The target is the JAB domain-containing protein from Brevibacillus.

Target sequence: MFPDLLGEPFGFKHTKTCLDRKVAKRLLAEAKETFPLEYSALLVGHKASITGHIPMPSAHHTTDAFRWDGSAFFQALQIIRQRELQWLGVLHSHPTAPPVPSAADHRGWHYPQLGYWILGLAGDDPELRLYQWEGGSFLERTFQLYDSPLL

Starting binder, a 69-residue minibinder: QFISPYKLLKFFEKFFKILNDLSDSEFDKLMDYLPKVFESMDEDDSEEEKIDKLTKKAESYIKKLMKEK

Predicted complex (target, then binder):
């Protein structure tokens, strides 16, 4: 039986969102390599555990929102299904802005089943935050970093 | 072509249940088809127009995929 395409990163009660430390390191490295441009990726795994990511080619055409290559998005969904993974969230870097959802995000990102991850690069140290859309606003959520045996 | 992720997710949300019910072959065919539709669109169309066209094409193609195997 194949898993549903969408995961449940916030799960039912008592489920904690987990991010593989190796994935976090790769996301940071790729976001830094893309600096000063914005980096985006889909986060994938099983249930509430993120085990991988798929970089999303993106551009910033206006001050109000970033853009994805639409063909790459559909190809990413195909990869997720073929690998029997679930889509758990989106990561977006902020090269200079704080790691907080933007006004455009508040207007357009209303998907409580997907984690909204923001990686801030402006400070001395990178800062990774997780948000969930709930009740008409973004609420910050906790997550755990973990070490997989090999991946 | 680049497009707002907010609009792509709105499109995806509309079809999420149907996408889960597709066979692997049907899903692969759809994921091969949608990029071609998207790349064939007029770059000067608004994002709303692009998503409306994508939605109509997706609905039609899904019906074809599920109608006869």
């Amino acid at each position: 039986m194949f898993p549903d395409l969408l995961g449940e990163p916030f799960g039912f009660k008592h489920t904690k969102t987990c991010l593989d430390r190796k994935v976090a390191k790769r996301l940071l490295a790729e976001a830094k390599e893309t600096f000063p441009l914005e980096y985006s990726a889909l986060l994938v795994g099983h249930k509430a555990s993120i085990t991988g990511h798929i970089p999303m080619p993106s551009a910033h055409h206006t001050t109000d929102a970033f853009r994805w290559d639409g063909s790459a998005f559909f190809q990413a969904l195909q990869i997720i299904r073929q690998r029997e993974l679930q889509w758990l969230g989106v990561l977006h870097s902020h090269p200079t802005a704080p790691p907080v959802p933007s006004a455009a995000d508040h207007r357009g990102w209303h998907y409580p089943q997907l984690g909204y991850w923001i990686l801030g690069l402006a400070g001395d140290d990178p800062e990774l935050r997780l948000y969930q859309w709930e009740g008409g606003s973004f609420l910050e959520r906790t997550f755990q970093l973990y070490d997989s045996p090999l991946l | 072509q680049f497009i707002s992720p907010y609009k792509l997710l709105k499109f995806f949300e509309k079809f999420f249940k149907i996408l889960n019910d597709l066979s692997d072959s049907e899903f692969d065919k759809l994921m091969d088809y949608l990029p071609k539709v998207f790349e064939s669109m007029d770059e000067d169309d608004s994002e709303e127009e692009k998503i409306d066209k994508l939605t109509k094409k997706a609905e039609s193609y899904i019906k074809k995929l599920m109608k006869e195997k």

The structures and the effects on binding described here all come from computation, so they are best read as reasonable guesses by a prediction model, not as measurements.

**Variant 1: N20H**

The first edit, N20H, replaces a polar residue near the end of the binder's first helix. It is predicted to be neutral against the reference, which at this point is the starting design, so Asn20 stays. In the reference, Asn20 packs against target Asp4 and its side chain hydrogen-bonds to the backbone of target Leu5. His20 gives up the Leu5 bond, but hydrogen-bonds to Asp4 and also packs on target Phe2. One polar side chain probably stands in for the other, with the new contacts offsetting the lost one.

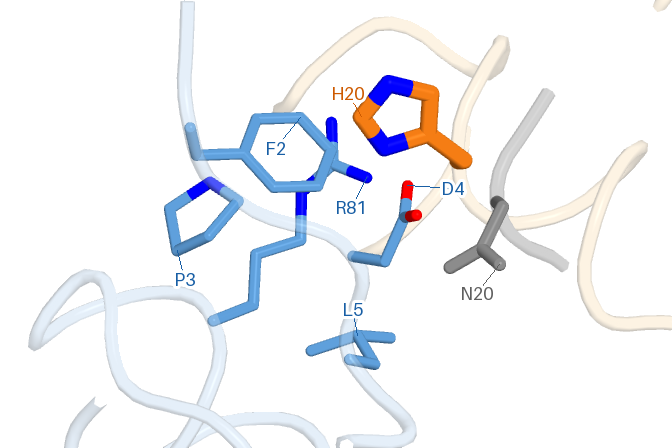
Close-up of N20H, with the old side chain in gray, the new one in orange and target residues Phe2, Pro3, Asp4, Leu5 and Arg81 in blue. Each close-up shows one of several predicted models, with close polar atoms joined by dashes; the discussion ignores those that don't recur across predictions.

**Variant 2: S4I**

S4I puts a larger, greasy side chain in the N-terminal loop, just before helix 1. Computed binding goes down, and the reference keeps Ser4. The serine packs on target Arg67. Ile4 loses that contact and only grazes target Trp68, Trp87 and Gly108, while the whole modelled pose moves. Binder Gln1 no longer pairs backbone to backbone with target Gly70, and Phe2 leaves target Ser58 and Ala59. New contacts from Gln1 to target Glu38 and Ala104 do not make up for this in the prediction. A bulky hydrophobic residue seems a poor match for the place beside Arg67.

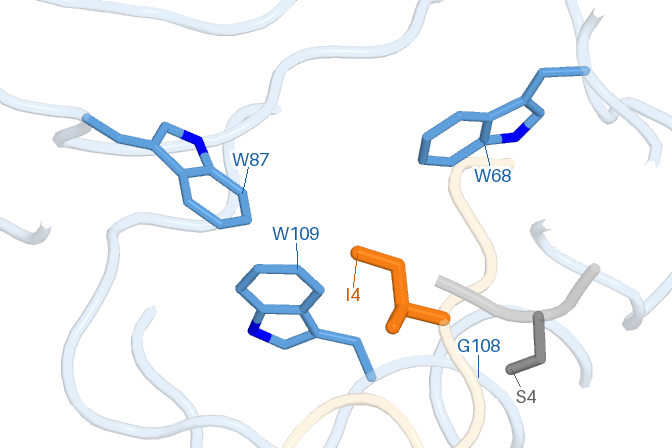
Close-up of S4I, with the earlier binder laid onto the new pose and target residues Trp68, Trp87, Gly108 and Trp109 shown.

**Variant 3: K10D**

K10D reverses the charge of a residue in helix 1 that lies next to target Tyr111. This variant is predicted to bind better, and Asp10 is carried forward into the reference. Lys10 meets Tyr111 only through its backbone, which leaves its long side chain without a listed partner. In the new model the side chain of Asp10 itself hydrogen-bonds to Tyr111. The likely benefit is a short polar side chain that can engage the tyrosine directly.

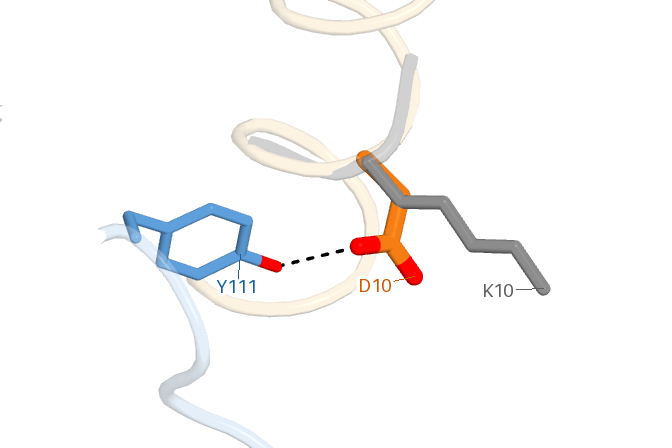
Close-up of K10D beside target Tyr111.

**Variant 4: I3W**

I3W enlarges the hydrophobic residue in the middle of the N-terminal loop. The edit is predicted to be strongly deleterious, and Ile3 is retained. The backbone pairing between residue 3 and target Trp68 survives, so the loss must be sought elsewhere. Ser4 and Glu47 of the binder both stop packing on target Arg67, and Leu8 comes away from target Phe74. Tryptophan's bulk may be disturbing these neighbours, although the contacts alone do not prove it.

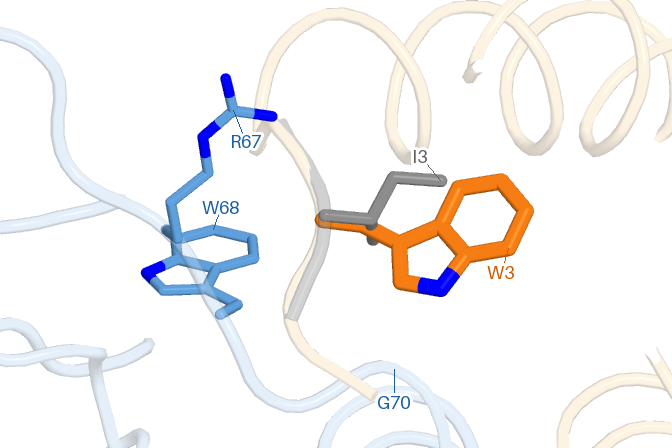
Close-up of I3W, with target residues Arg67, Trp68 and Gly70 shown.

**Variant 5: P5S, L8Y, D24Q and E47D**

Four edits arrive together here: P5S and L8Y in helix 1, D24Q at the start of helix 2, and E47D in helix 3. Computed binding drops sharply, and none of them enters the reference. Ser5 gains a backbone pairing with target Phe66 and still packs on Trp68, but no longer packs on Phe66. Tyr8 keeps target Gly70, Phe73 and Phe74 while losing Trp68. Gln24 still packs on target Phe2, yet being uncharged it cannot keep the salt bridge with Arg81. Asp47 has no steady contact, so the salt bridge from Glu47 to Arg67 is gone as well. The loss of two charge pairs may contribute, but the combination does not show which edit does the harm.

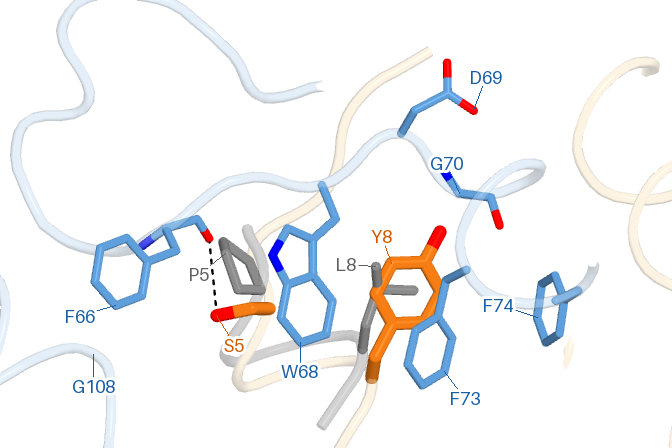
Close-up of P5S and L8Y, with target residues Phe66, Trp68, Asp69, Gly70, Phe73, Phe74 and Gly108 shown.

**Variant 6: E13M**

E13M swaps a charged residue in helix 1 for a long hydrophobic one. It is predicted to be beneficial, and Met13 joins Asp10 in the reference. Glu13 makes only slight contact with target Tyr111. Met13 packs on Tyr111 and also on target Leu6, Gln113 and Leu114, and the neighbouring Phe12 gains contact with Phe73. Two hydrogen bonds disappear elsewhere, from Tyr6 to the backbone of Asp105 and from Asp28 to Gln82. The gain probably reflects a hydrophobic side chain meeting a largely hydrophobic patch.

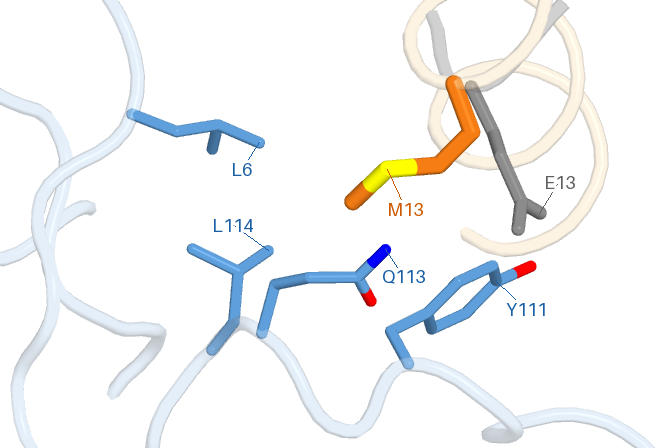
Close-up of E13M, with target residues Leu6, Tyr111, Gln113 and Leu114 shown.

**Variant 7: Y6F**

Y6F removes a single hydroxyl group from an aromatic residue early in helix 1. The prediction is neutral, and Tyr6 remains. The tyrosine hydrogen-bonds to target Asp105, and the phenylalanine cannot. Everything else listed for this residue persists: packing on target Gly108 and Trp109, and the backbone hydrogen bond to Tyr111. The aromatic ring and the backbone contact therefore seem to matter more here than the bond to Asp105.

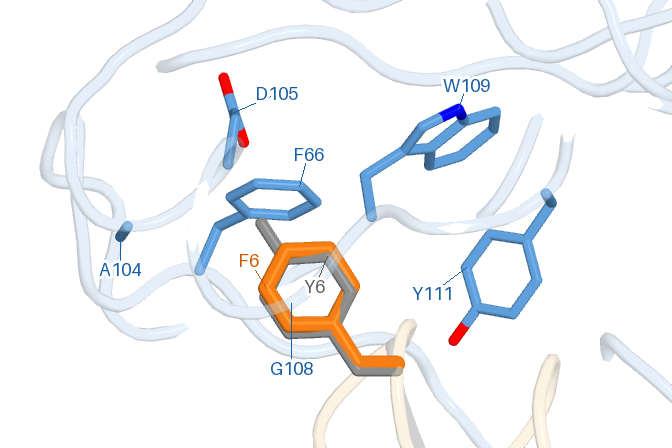
Close-up of Y6F, with target residues Phe66, Ala104, Asp105, Gly108, Trp109 and Tyr111 shown.

**Variant 8: Q1S**

Q1S shortens the side chain of the binder's first residue. Predicted binding is essentially unchanged, and Gln1 stays in the reference. Residue 1 pairs with target Gly70 through its backbone both before and after the edit, and neither side chain has a listed contact. A contact made by the backbone would be expected to tolerate this change.

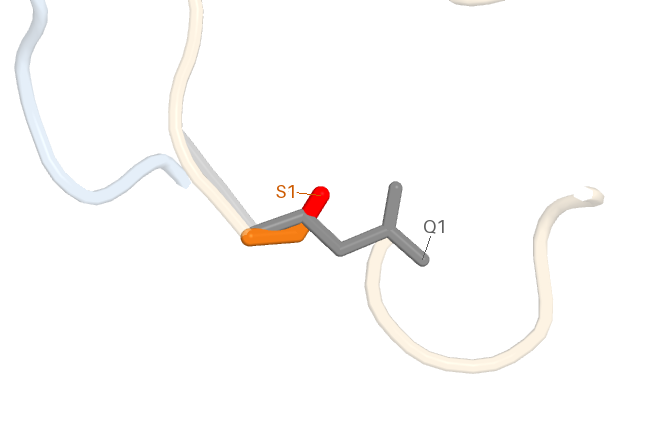
Close-up of Q1S at the start of the binder, where no target residue is near enough to be drawn.

**Variant 9: F12Y**

F12Y adds a hydroxyl group to an aromatic residue in helix 1 that faces a hydrophobic part of the target. The edit is predicted to be neutral, and Phe12 is kept. Phe12 packs on target Leu5, Leu6, Phe73, Leu77 and Trp87. Tyr12 holds all of these except Phe73, and its side chain gains a hydrogen bond to the backbone of Leu6. The new polar contact may roughly balance the lost packing.

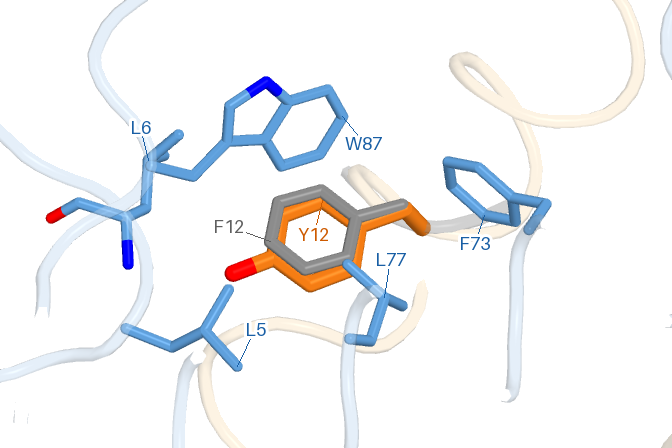
Close-up of F12Y, with target residues Leu5, Leu6, Phe73, Leu77 and Trp87 shown.

**Variant 10: F27L, D32N, L34F and P35K**

This variant changes four residues of helix 2 at once: F27L, D32N, L34F and P35K. Together they leave computed binding about level, and the reference does not change. Leu27 still packs on target Arg81 but loses Leu5 and Leu77, as might be expected of a smaller side chain. Asn32 keeps the hydrogen bond to target Gln78, and Phe34 keeps the packing on Phe74. Lys35 still packs on target Ser71 and Phe74, and adds a hydrogen bond to Gln78. Gains and losses may be cancelling, so the neutral result does not show that each edit is neutral by itself.

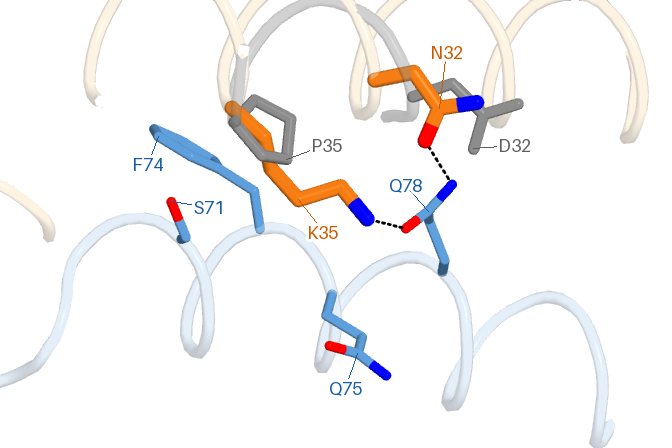
Close-up of D32N and P35K, with target residues Ser71, Phe74, Gln75 and Gln78 shown.

**Variant 11: I3M, L8M, L19K and S23Q**

The edits here are I3M in the N-terminal loop, L8M and L19K in helix 1, and S23Q in the loop between helices 1 and 2. The variant is predicted to bind far worse, and all four are dropped. Met3 preserves the backbone pairing with target Trp68. Met8 packs on Phe73 and Phe74 but no longer on Trp68 or Gly70. Lys19 forms a salt bridge with target Asp4, while the backbone hydrogen bond from residue 19 to Arg81 disappears. Gln23 has no steady contact. Nearby, Asn20 loses both Asp4 and Leu5, and Leu22 loses its backbone bond to Arg81. The damage may lie in this disrupted end of helix 1, but no single edit can be blamed.

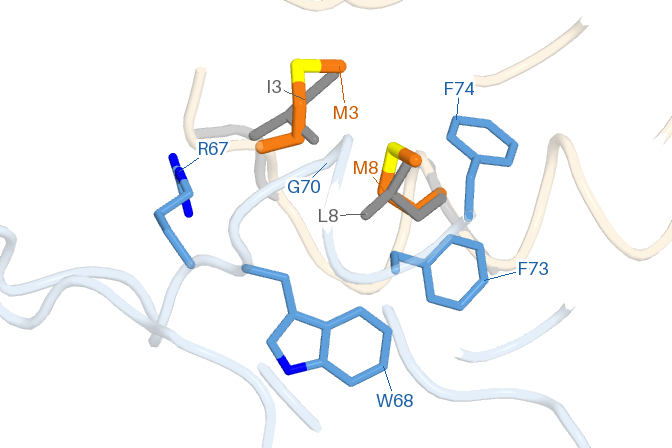
Close-up of I3M and L8M, with target residues Arg67, Trp68, Gly70, Phe73 and Phe74 shown.

**Variant 12: M31Q**

M31Q replaces a hydrophobic residue in helix 2 with a polar one of similar length. Computed binding goes down, and Met31 is retained. The methionine packs on target Phe74, Leu77 and Gln78, whereas Gln31 keeps only Gln78. The hydrogen bond from Asp32 to Gln78 is lost too. A polar side chain is probably a poor partner for Phe74 and Leu77.

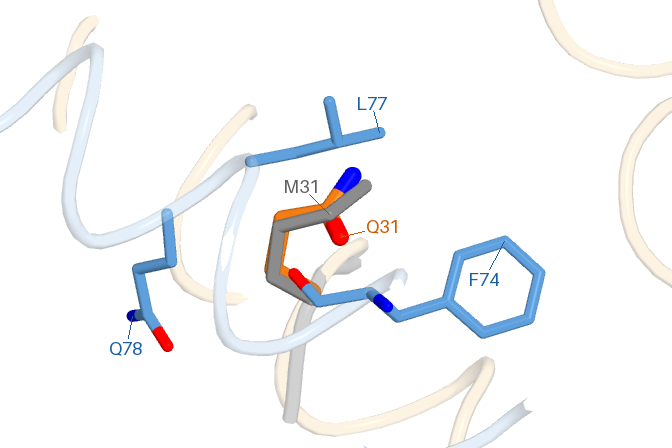
Close-up of M31Q, with target residues Phe74, Leu77 and Gln78 shown.

**Variant 13: Q1E, F12Q, M13I and D24L**

Q1E changes the first residue, F12Q and M13I alter helix 1, and D24L alters the start of helix 2. The set is predicted to be strongly deleterious, and the reference stands. Glu1 keeps the backbone pairing with target Gly70. Gln12 is left with faint contact where Phe12 packed firmly, and Ile13 keeps Tyr111 but loses Leu6, Gln113 and Leu114. Leu24 packs on target Phe2 in place of the salt bridge with Arg81. Weaker hydrophobic packing and a missing charge pair are both plausible causes, and the contacts do not separate them.

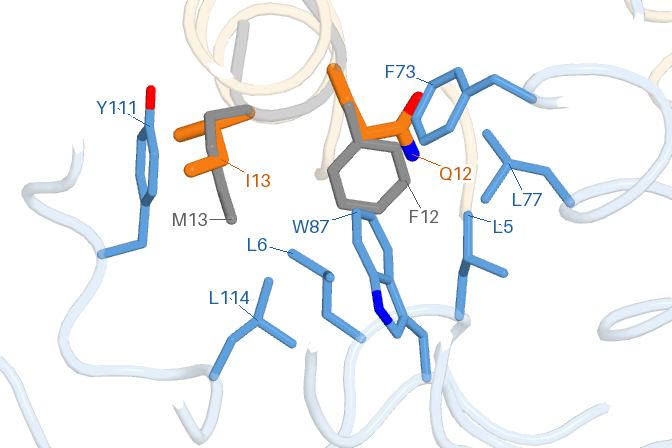
Close-up of F12Q and M13I, with target residues Leu5, Leu6, Phe73, Leu77, Trp87, Tyr111 and Leu114 shown.

**Variant 14: L22D**

L22D places a negative charge in the loop between helices 1 and 2. This variant is predicted to bind worse, so Leu22 stays. Leu22 touches the target through a backbone hydrogen bond to Arg81, and Asp22 has no steady contact at all. Leu19 also loses its backbone bond to Arg81, and Asn20 loses Asp4 and Leu5. A new salt bridge between binder Asp28 and Arg81 does not rescue the prediction. The edit seems to disturb the loop's arrangement, though the contacts do not say how.

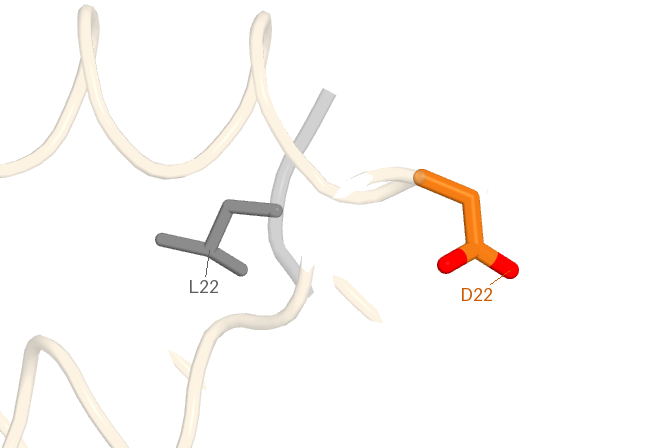
Close-up of L22D, with the earlier binder laid onto the new pose and no target residue near enough to be drawn.

**Variant 15: L9I, F16R, Y33F and P35K**

L9I and F16R fall in helix 1, Y33F and P35K in helix 2. Together they are predicted to be beneficial, and all four are carried forward. Ile9 keeps target Trp87, Trp109 and Tyr111 and adds Trp68. Arg16 still packs on Leu6 and forms a salt bridge with the oppositely charged Asp4. Residue 33 has no steady target contact before or after. Lys35 retains Ser71 and Phe74, and adds packing on Gln75, a hydrogen bond to Gln78 and a backbone hydrogen bond to Ser71. The added polar and charged contacts may explain the gain, but its source among the four remains open.

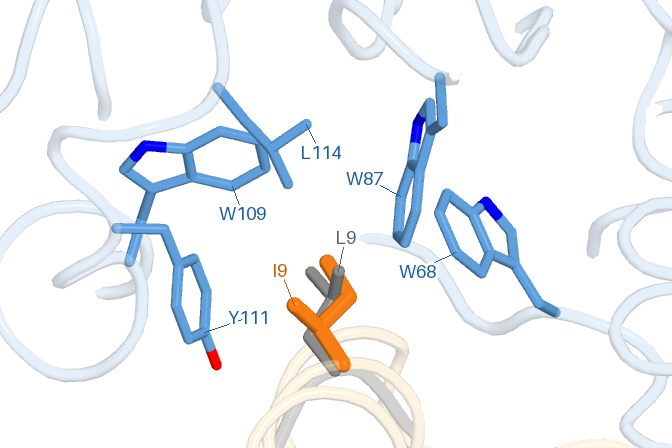
Close-up of L9I, with target residues Trp68, Trp87, Trp109, Tyr111 and Leu114 shown.

**Variant 16: E47D**

E47D, one of the four edits in variant 5, is now tried alone in helix 3. By itself it is predicted to be neutral, and Glu47 remains. Asp47 keeps the salt bridge with target Arg67, unlike in the earlier combination. Around it, Phe2 gains a backbone hydrogen bond to Arg67 and Pro5 packs on the same residue, while Ser4 leaves it and Lys35 leaves Phe74. Either acid appears able to pair with the arginine.

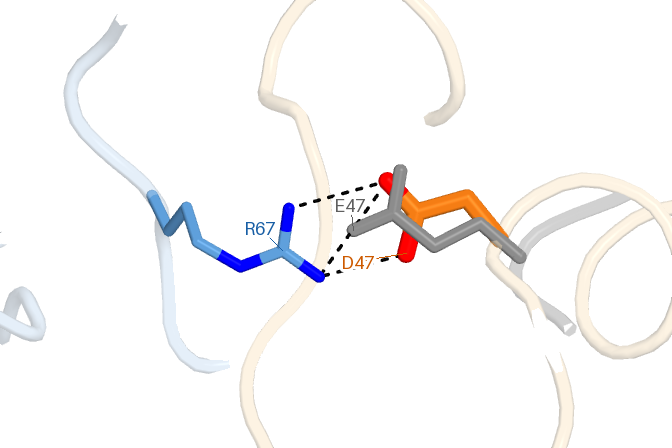
Close-up of E47D beside target Arg67.

**Variant 17: K35E**

K35E reverses the charge of the lysine introduced in variant 15. Computed binding stays about the same, and Lys35 is kept. Glu35 still packs on target Ser71 and Gln75 and gains a hydrogen bond to Gln75. It gives up packing on Phe74, the bond to Gln78 and the backbone bond to Ser71. With polar partners nearby, either charge seems acceptable.

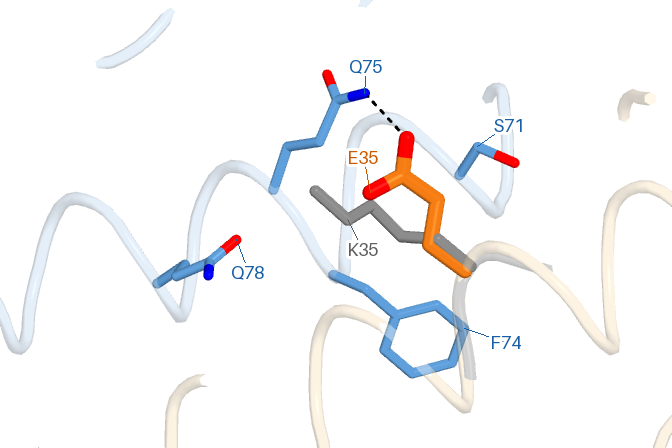
Close-up of K35E, with target residues Ser71, Phe74, Gln75 and Gln78 shown.

**The final design and what the target favors**

The best design overall is variant 15, which carries K10D, E13M, L9I, F16R, Y33F and P35K. It is predicted to bind far better than the starting design.

Final binder: QFISPYKLIDFFMKFRKILNDLSDSEFDKLMDFLKKVFESMDEDDSEEEKIDKLTKKAESYIKKLMKEK

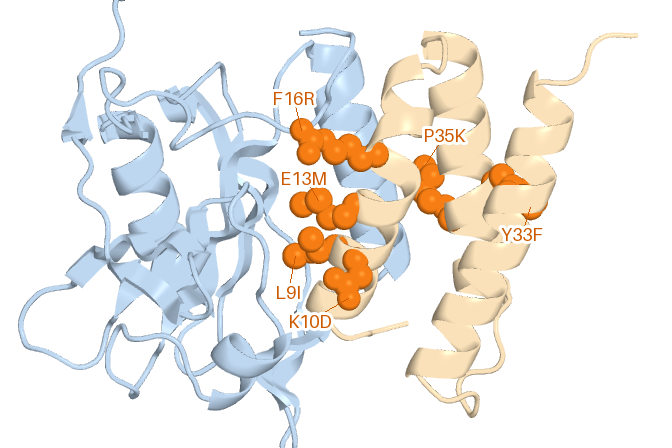
The whole final complex, with the target in pale blue, the binder in pale orange and the side chains that differ from the start as orange spheres.

The predictions favor a binder whose first helix presents hydrophobic side chains to the target. Position 12 suits an aromatic residue, phenylalanine or tyrosine, against Leu5, Leu6, Leu77 and Trp87. Position 13 does better with methionine than with glutamate, and position 31 in helix 2 needs methionine rather than glutamine to cover Phe74 and Leu77. Position 6 favors an aromatic ring, with or without the hydroxyl.

Polar groups help where they find a partner. Aspartate at position 10 is favored beside Tyr111, and an acid at position 47 suits Arg67. Asp24 pairs with Arg81, and both variants that replace it fare much worse, though always alongside other edits. Arg16 facing Asp4 belongs to a favorable set, so its own share is unknown. Position 20 accepts asparagine or histidine, and position 35 tolerates lysine or glutamate.

The N-terminal loop pairs with Gly70 and Trp68 through its backbone. The side chain at position 1 can be shortened freely, but a bulky tryptophan at position 3 or an isoleucine at position 4 is best avoided. So is a charge at position 22, where leucine accompanies an intact set of contacts with Arg81, Asp4 and Leu5.